# Reading a nanobody interface, one mutation at a time

The target is an inclusion body protein from Actinomycetes, or possibly one domain of it, and the binder is a nanobody (VHH) of 116 residues.

Target sequence: MATDVRLVRLYVSSFVNGTEDDTPNVVGGNPNSPFHLMLQADASAQAGDNKYAYTLIISARSTSGSTTTFAPQTHNEQAGVPALDWSKVTPGANNGYTKQSTYQINASDFQANGLYEFIGVLRLGDGSVSTVRSNEFFIA

Starting nanobody: QLQLVESGGGLVQAGGSLRLSCTASGSTSLMGWFRQGPGKEREFVAVINRGGSRKYYVDSVKGRFTISRDNAKNTLYLQMNSLKSEDTAVYYCAAKGRGPGSSFYWGKGTRVTVSS

Here is the predicted structure of the unmutated complex.
Amino acid sequence: MATDVRLVRLYVSSFVNGTEDDTPNVVGGNPNSPFHLMLQADASAQAGDNKYAYTLIISARSTSGSTTTFAPQTHNEQAGVPALDWSKVTPGANNGYTKQSTYQINASDFQANGLYEFIGVLRLGDGSVSTVRSNEFFIA
Amino acid sequence: QLQLVESGGGLVQAGGSLRLSCTASGSTSLMGWFRQGPGKEREFVAVINRGGSRKYYVDSVKGRFTISRDNAKNTLYLQMNSLKSEDTAVYYCAAKGRGPGSSFYWGKGTRVTVSS
């Protein structure tokens, strides 16, 4: 009943693998700082061992009426591929996989003084879909 | 389900002061004020993080408005000094609950009218 590849968490931070941050684009008062979107996913042993193909789409929207020019990002990937940040939970047969990926985000793609969120959508070849929303965040 | 209730709006003469309050029904992370003037789109006014170490203001209110919060009371404040007719608007409180993936909630607003 669980999806063979599923999105677990999406969040923004000022730092790669940092803690979730609601004001991610400002470090030391500088509003032009790039920030980072972290994605966590998992996959069944079968999906990872057999490298199931999926499409991952990451998009952004304003939740306060401001605008963003962040174009939806489409990733055609395969579960279980180490170059795509997939690794087994514990070495050995029949263990599932986890992915922890980071995307650098340009604050300039977001109108300042707005509230935003990212949305992740993952689709497998069998048509199953997994979705996740990030924390809402403020762009200074 | 975070609920936000604003208060403190009213009629004030230009040059005057008002203090807005917003009480949240639970603990919050980021909190802020937005406003919508007659015939205008909603605009950002100010935002403050839970610890108070990050405060941001729209340029038109810098030096005149001060955002603050009292986490023990789950309450957000906006001290508005040197009010101008351009500050006339409905002021909305926005706040996030705590925890991963939380969303912003909005109050119903409190009206501020600045007369000349």
């Amino acid at each position: 009943m669980a999806t063979d590849v599923r999105l677990v968490r999406l969040y923004v931070s000022s730092f790669v693998n940092g803690t979730e941050d609601d004001t991610p684009n400002v470090v030391g008062g500088n509003p032009n700082s790039p920030f980072h979107l972290m994605l966590q996913a998992d996959a069944s042993a079968q999906a990872g061992d057999n490298k199931y193909a999926y499409t991952l789409i990451i998009s952004a929207r304003s939740t306060s009426g401001s605008t963003t020019t962040f174009a939806p990002q489409t990733h055609n990937e395969q579960a279980g591929v180490p170059a795509l940040d997939w690794s087994k939970v514990t070495p050995g047969a029949n263990n599932g996989y986890t992915k922890q990926s980071t995307y650098q985000i340009n604050a300039s793609d977001f109108q300042a003084n707005g509230l935003y969120e990212f949305i992740g959508v993952l689709r497998l070849g069998d048509g199953s879909v997994s979705t996740v929303r990030s924390n809402e965040f403020f762009i200074a | 389900q975070l609920q936000l209730v604003e208060s403190g709006g009213g009629l004030v003469q230009a040059g005057g002061s008002l203090r807005l309050s917003c009480t949240a029904s639970g603990s919050t992370s980021l909190m802020g004020w937005f406003r919508q003037g007659p015939g205008k789109e909603r605009e950002f006014v100010a935002v403050i993080n839970r610890g108070g170490s990050r405060k941001y203001y729209v340029d038109s209110v810098k030096g005149r408005f001060t955002i603050s919060r009292d986490n023990a009371k789950n309450t957000l404040y906006l001290q508005m000094n040197s009010l101008k007719s351009e500050d006339t608007a409905v002021y909305y409180c926005a706040a996030k609950g705590r925890g991963p993936g939380s969303s912003f909630y909005w109050g119903k607003g409190t009206r501020v009218t600045v007369s000349s």

The site on the target combines hydrophobic strand residues, Leu115 and Phe138, with loops that carry the acidic Glu20, Asp22 and Glu136. Residues are numbered sequentially along each chain, without an antibody numbering scheme. All structures and outcomes here are computed predictions, plausible but untested by experiment.

Each trial mutates the current lead, initially the starting nanobody, and is compared with it.

## Trial 1: p.Tyr56Asp

Q: The binder's Tyr56 rests against the target's Val26, Phe138 and Ala140. What happens with aspartate in its place?

A: This is expected to hurt badly, so Tyr56 stays. No reliable bound arrangement emerges, probably because a short, charged side chain is costly to bury against a nonpolar patch.

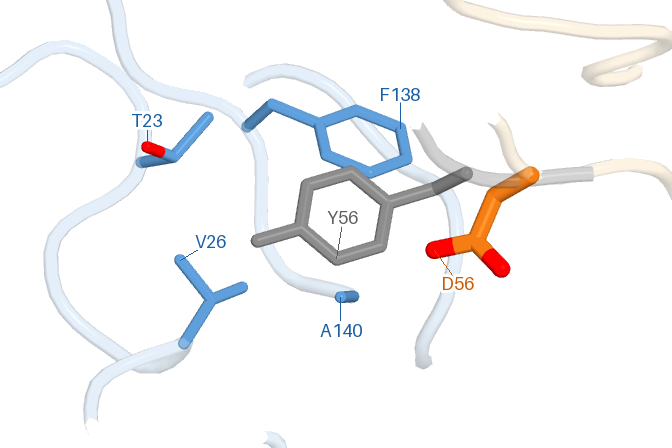
Close-up of p.Tyr56Asp, with the old side chain gray, the new one orange, and target residues Thr23, Val26, Phe138 and Ala140 blue. The close-ups each come from a single predicted structure, whose polar contacts are dashed; a bond that most other predictions lack is treated as absent in the text.

## Trial 2: p.Tyr56Ile

Q: How does isoleucine fare where Tyr56 meets those same three target residues?

A: Little change is expected, and the current lead stands. Ile56 loses the target's Val26 but still covers Phe138 and Ala140, suggesting that nonpolar contact matters more here than an aromatic ring.

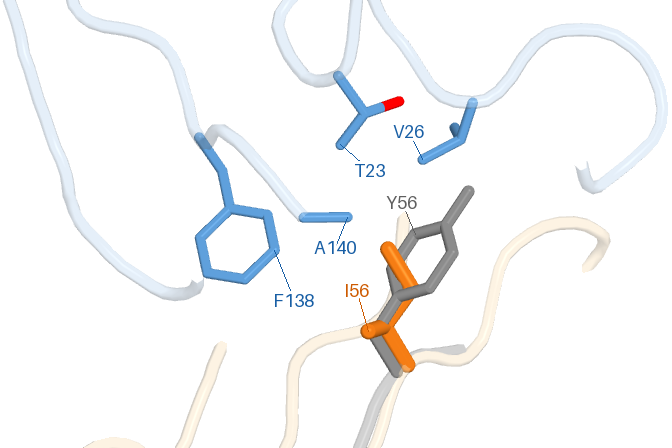
The p.Tyr56Ile mutation beside target residues Thr23, Val26, Phe138 and Ala140.

## Trial 3: p.Gly101Gln

Q: The binder's Gly101 hydrogen-bonds through its backbone to the target's Glu20. What does adding a glutamine side chain do?

A: It is expected neither to help nor to hurt, and glycine remains. Gln101 lacks the Glu20 bond and only grazes the target's Arg133, so that bond may be dispensable.

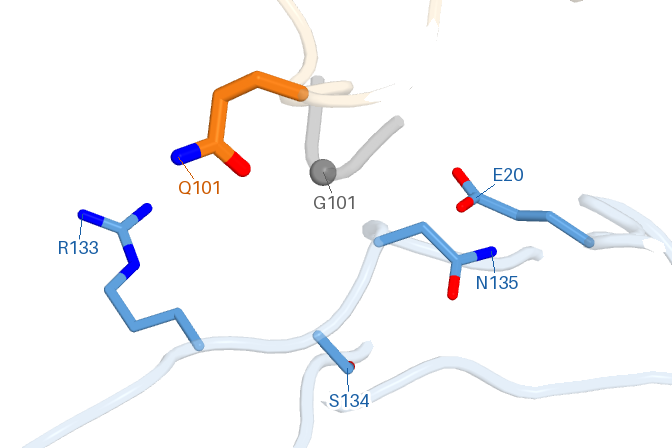
The p.Gly101Gln mutation with target residues Glu20, Arg133, Ser134 and Asn135.

## Trial 4: p.Lys96Asp

Q: The binder's Lys96 lies against the target's Asp22, forms a salt bridge with it, and hydrogen-bonds to the backbone of Glu136. What if aspartate reverses the charge?

A: The reversal is expected to hurt severely and is set aside. The nanobody can no longer be placed with confidence. A likely cause is repulsion between the new carboxylate and the target's acidic loops.

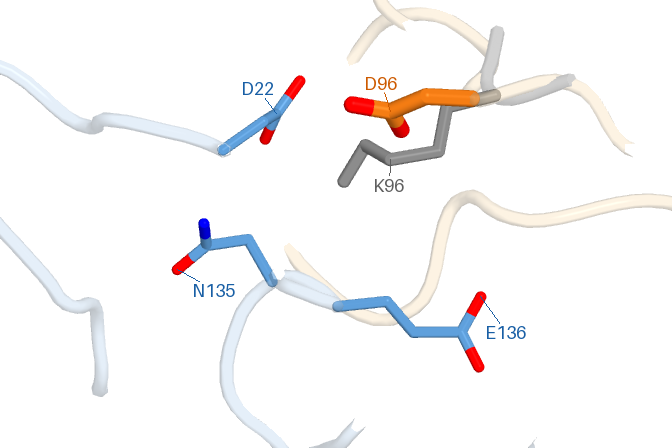
The p.Lys96Asp mutation near target residues Asp22, Asn135 and Glu136.

## Trial 5: p.Phe104Tyr

Q: The binder's Phe104 sits against the target's Leu115 and Glu136, and its backbone hydrogen-bonds to the latter. What follows from tyrosine's extra hydroxyl?

A: Small as it is, the addition is expected to hurt greatly, and Phe104 is kept. The modelled complex becomes uncertain. The hydroxyl may lack either room or a hydrogen-bonding partner.

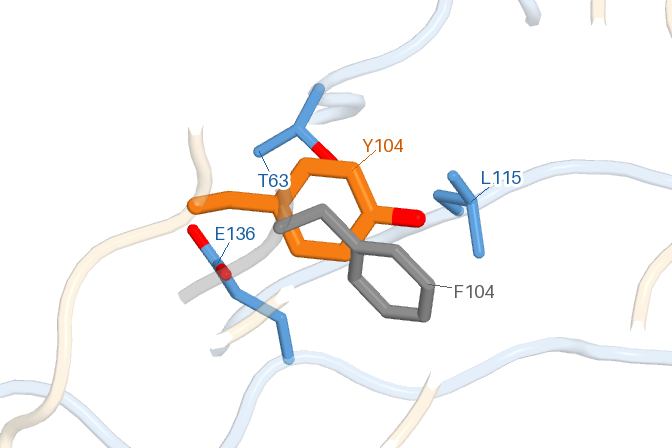
The p.Phe104Tyr mutation among target residues Thr63, Leu115 and Glu136.

## Trial 6: p.Phe104Ser

Q: Suppose a small serine replaces Phe104 against the target's Leu115 and Glu136. What then?

A: Serine, too, is expected to hurt badly and is dropped. There is no dependable complex to inspect, but removing the ring plausibly leaves Leu115 without much of its nonpolar cover.

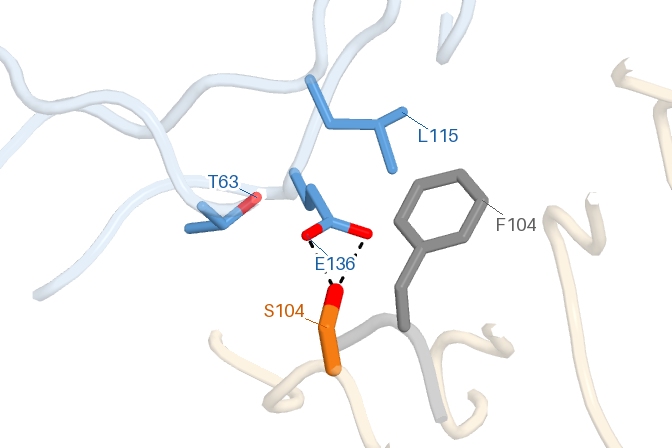
A view of p.Phe104Ser with target residues Thr63, Leu115 and Glu136.

## Trial 7: p.Phe104Asn

Q: Asparagine is larger than serine and ends in a flat amide. How does it do where Phe104 touches the target's Leu115 and Glu136?

A: The current lead stays, since asparagine is expected to hurt severely. No convincing binding mode appears. An amide favors contact with water, which probably makes it a poor substitute for a phenyl ring.

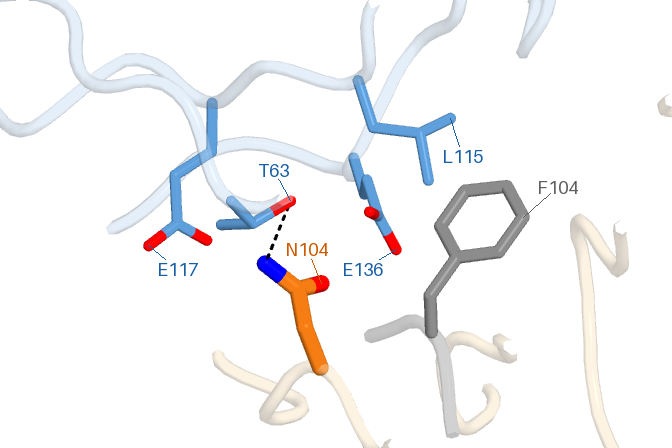
The p.Phe104Asn mutation with target residues Thr63, Leu115, Glu117 and Glu136.

## Trial 8: p.Val47Tyr

Q: The binder's Val47 contacts the target's Phe138. What comes of offering that ring a tyrosine?

A: The mutation is expected to hurt and is not carried forward. The nanobody's placement becomes unclear, perhaps because tyrosine is too bulky or too polar for the space beside Phe138.

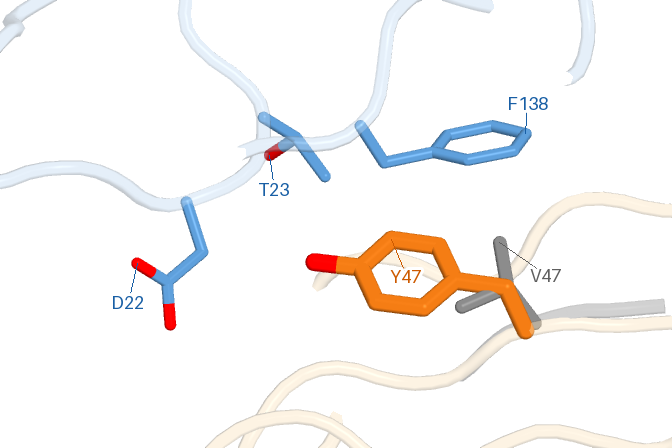
The p.Val47Tyr mutation alongside target residues Asp22, Thr23 and Phe138.

## Trial 9: p.Tyr56Met

Q: Return to Tyr56, lying over the target's Val26, Phe138 and Ala140. How does flexible methionine compare?

A: It is expected to make little difference, so tyrosine is retained. Met56 keeps only the Phe138 contact. Taken with isoleucine and aspartate, this suggests that hydrophobic cover for Phe138 is the position's main job.

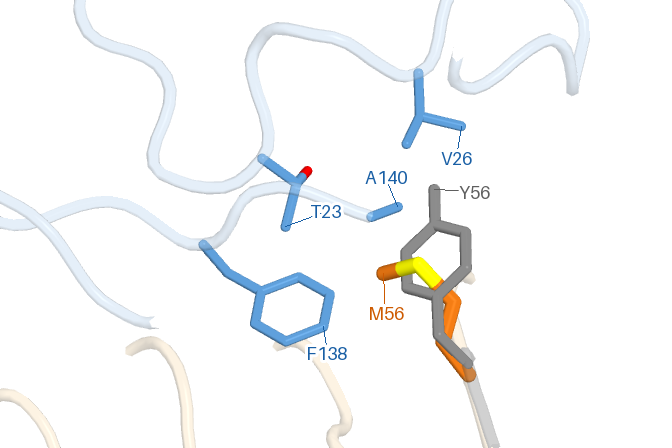
A view of p.Tyr56Met with target residues Thr23, Val26, Phe138 and Ala140.

## Trial 10: p.Pro100Asn

Q: The binder's Pro100 brushes the target's Arg9 and Glu20. What is the effect of asparagine here?

A: Essentially no change is expected, and proline stays. Asn100 makes the same glancing contacts, so this side chain probably contributes little to the interface.

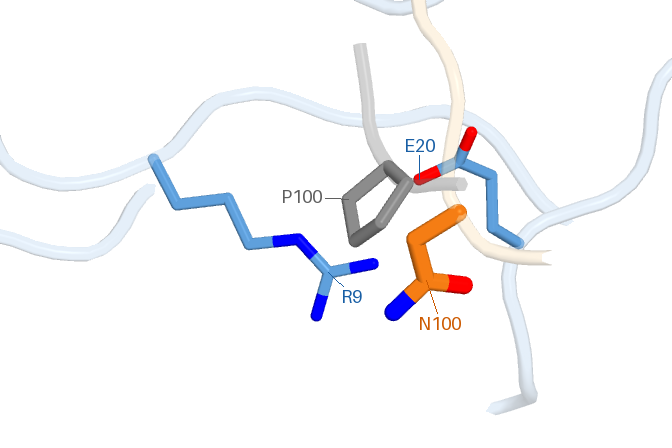
The p.Pro100Asn mutation next to target residues Arg9 and Glu20.

## Trial 11: p.Ser103His

Q: The binder's Ser103 only just reaches the target's Glu136. What happens when it becomes histidine?

A: Histidine is expected to help, and this variant becomes the current lead. His103 lies against the target's Arg133 and Glu136 and hydrogen-bonds to Arg133. Its polar ring, able to donate and accept hydrogen bonds, seems to span a gap that serine cannot.

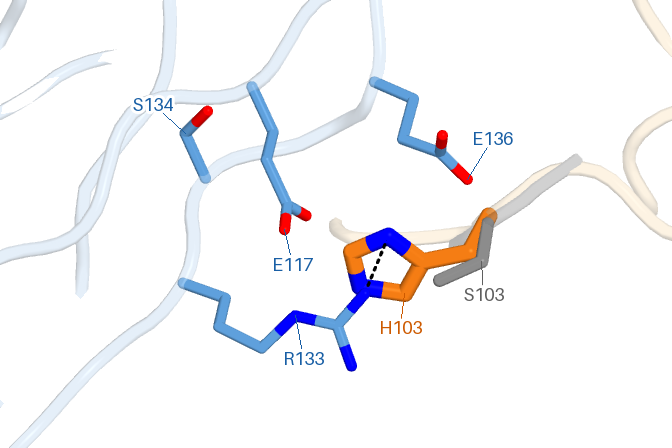
The p.Ser103His mutation with target residues Glu117, Arg133, Ser134 and Glu136.

## Trial 12: p.Phe104Asn

Q: With His103 next door, Phe104 still touches the target's Leu115 and Glu136. How does asparagine fare in this setting?

A: Once more it is expected to hurt greatly, and the current lead is unchanged. The prediction settles on no trustworthy complex. Apparently the contacts of His103 cannot make up for the missing phenyl ring.

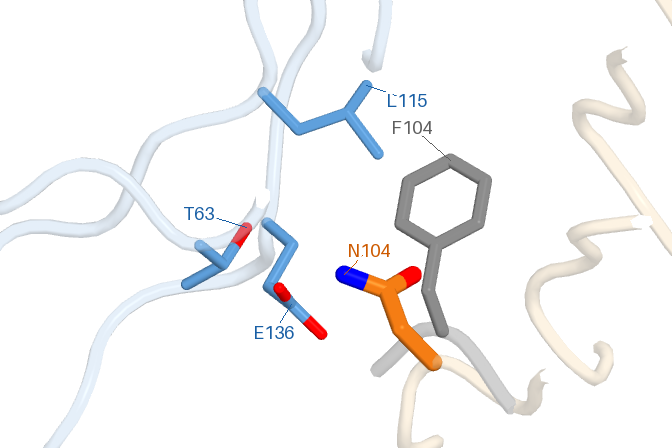
The p.Phe104Asn variant laid onto the earlier design's pose, with target residues Thr63, Leu115 and Glu136.

## Trial 13: p.Val47Leu

Q: Val47 still meets the target's Phe138. What about leucine, one carbon larger?

A: This mutation is expected to help, and it joins His103 in the current lead. Leu47 also contacts Phe138, while elsewhere the binder's Ser29 loses its hydrogen bond to the target's Asp22. The contacts alone do not explain the gain. Leucine may fill the space more snugly than valine, without tyrosine's bulk.

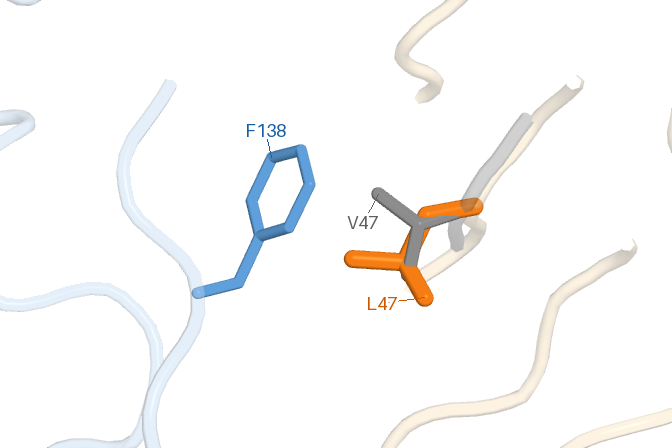
The p.Val47Leu mutation beside target residue Phe138.

## Trial 14: p.Lys96Asn

Q: In the current lead, Lys96 touches the target's Asp22 and Glu136 and forms a salt bridge with Asp22. What does neutral asparagine do?

A: It is expected to help and is carried forward. Asn96 replaces the salt bridge with a hydrogen bond to Asp22. Elsewhere, the binder's Ser29 regains its bond to Asp22, its Arg54 meets the target's Val26, and its Ser102 gains a backbone-to-backbone hydrogen bond with the target's Glu136. A shorter side chain may let the surrounding loops settle, while the amide avoids the repulsion suspected for aspartate.

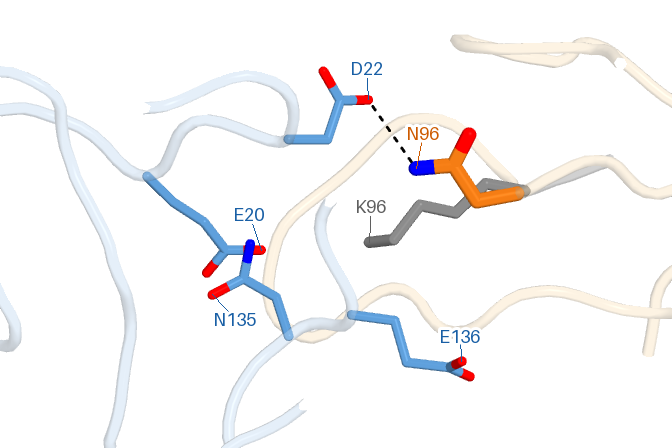
The p.Lys96Asn mutation among target residues Glu20, Asp22, Asn135 and Glu136.

## Trial 15: p.Phe104Lys

Q: Phe104 contacts both the target's nonpolar Leu115 and its acidic Glu136. How does positively charged lysine do there?

A: Lysine is expected to hurt badly, so phenylalanine remains. No credible bound structure results. Any attraction to Glu136 presumably fails to repay losing the ring and placing a charge beside Leu115.

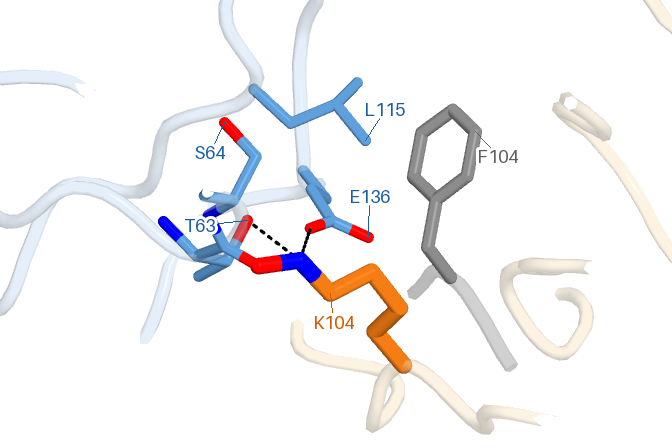
The p.Phe104Lys mutation with target residues Thr63, Ser64, Leu115 and Glu136.

## What this target wants from a binder

The best design in the series is p.Ser103His + p.Val47Leu + p.Lys96Asn. It is predicted to be far better than the starting nanobody, and its interface is modelled with confidence.

Final sequence: QLQLVESGGGLVQAGGSLRLSCTASGSTSLMGWFRQGPGKEREFVALINRGGSRKYYVDSVKGRFTISRDNAKNTLYLQMNSLKSEDTAVYYCAANGRGPGSHFYWGKGTRVTVSS

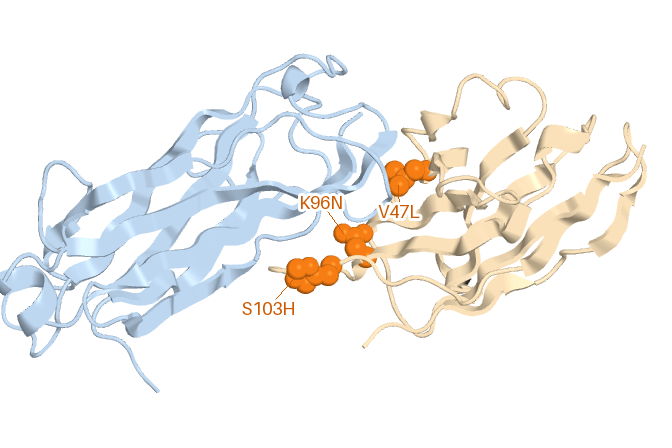
The whole final complex, with the target pale blue, the binder pale orange, and side chains that differ from the start as orange spheres.

The predictions favor hydrophobic cover for the target's Leu115 and Phe138. The binder's Phe34, Phe104 and Trp106 meet Leu115, while its Phe44, Leu47 and Tyr56 meet Phe138, although positions 34, 44 and 106 are never varied. Position 47 does best with leucine, and position 56 accepts tyrosine, isoleucine or methionine.

Against the target's charged residues, they favor hydrogen-bonding side chains of suitable reach: the binder's Asn96 for Asp22, and its His103 for Arg133 and Glu136. The salt bridge at 96 appears unnecessary, and binder positions 100 and 101 each tolerate the one replacement tried.

The predictions argue against aspartate at binder positions 56 and 96, against tyrosine at 47, and against polar or charged replacements for Phe104, even one as similar as tyrosine.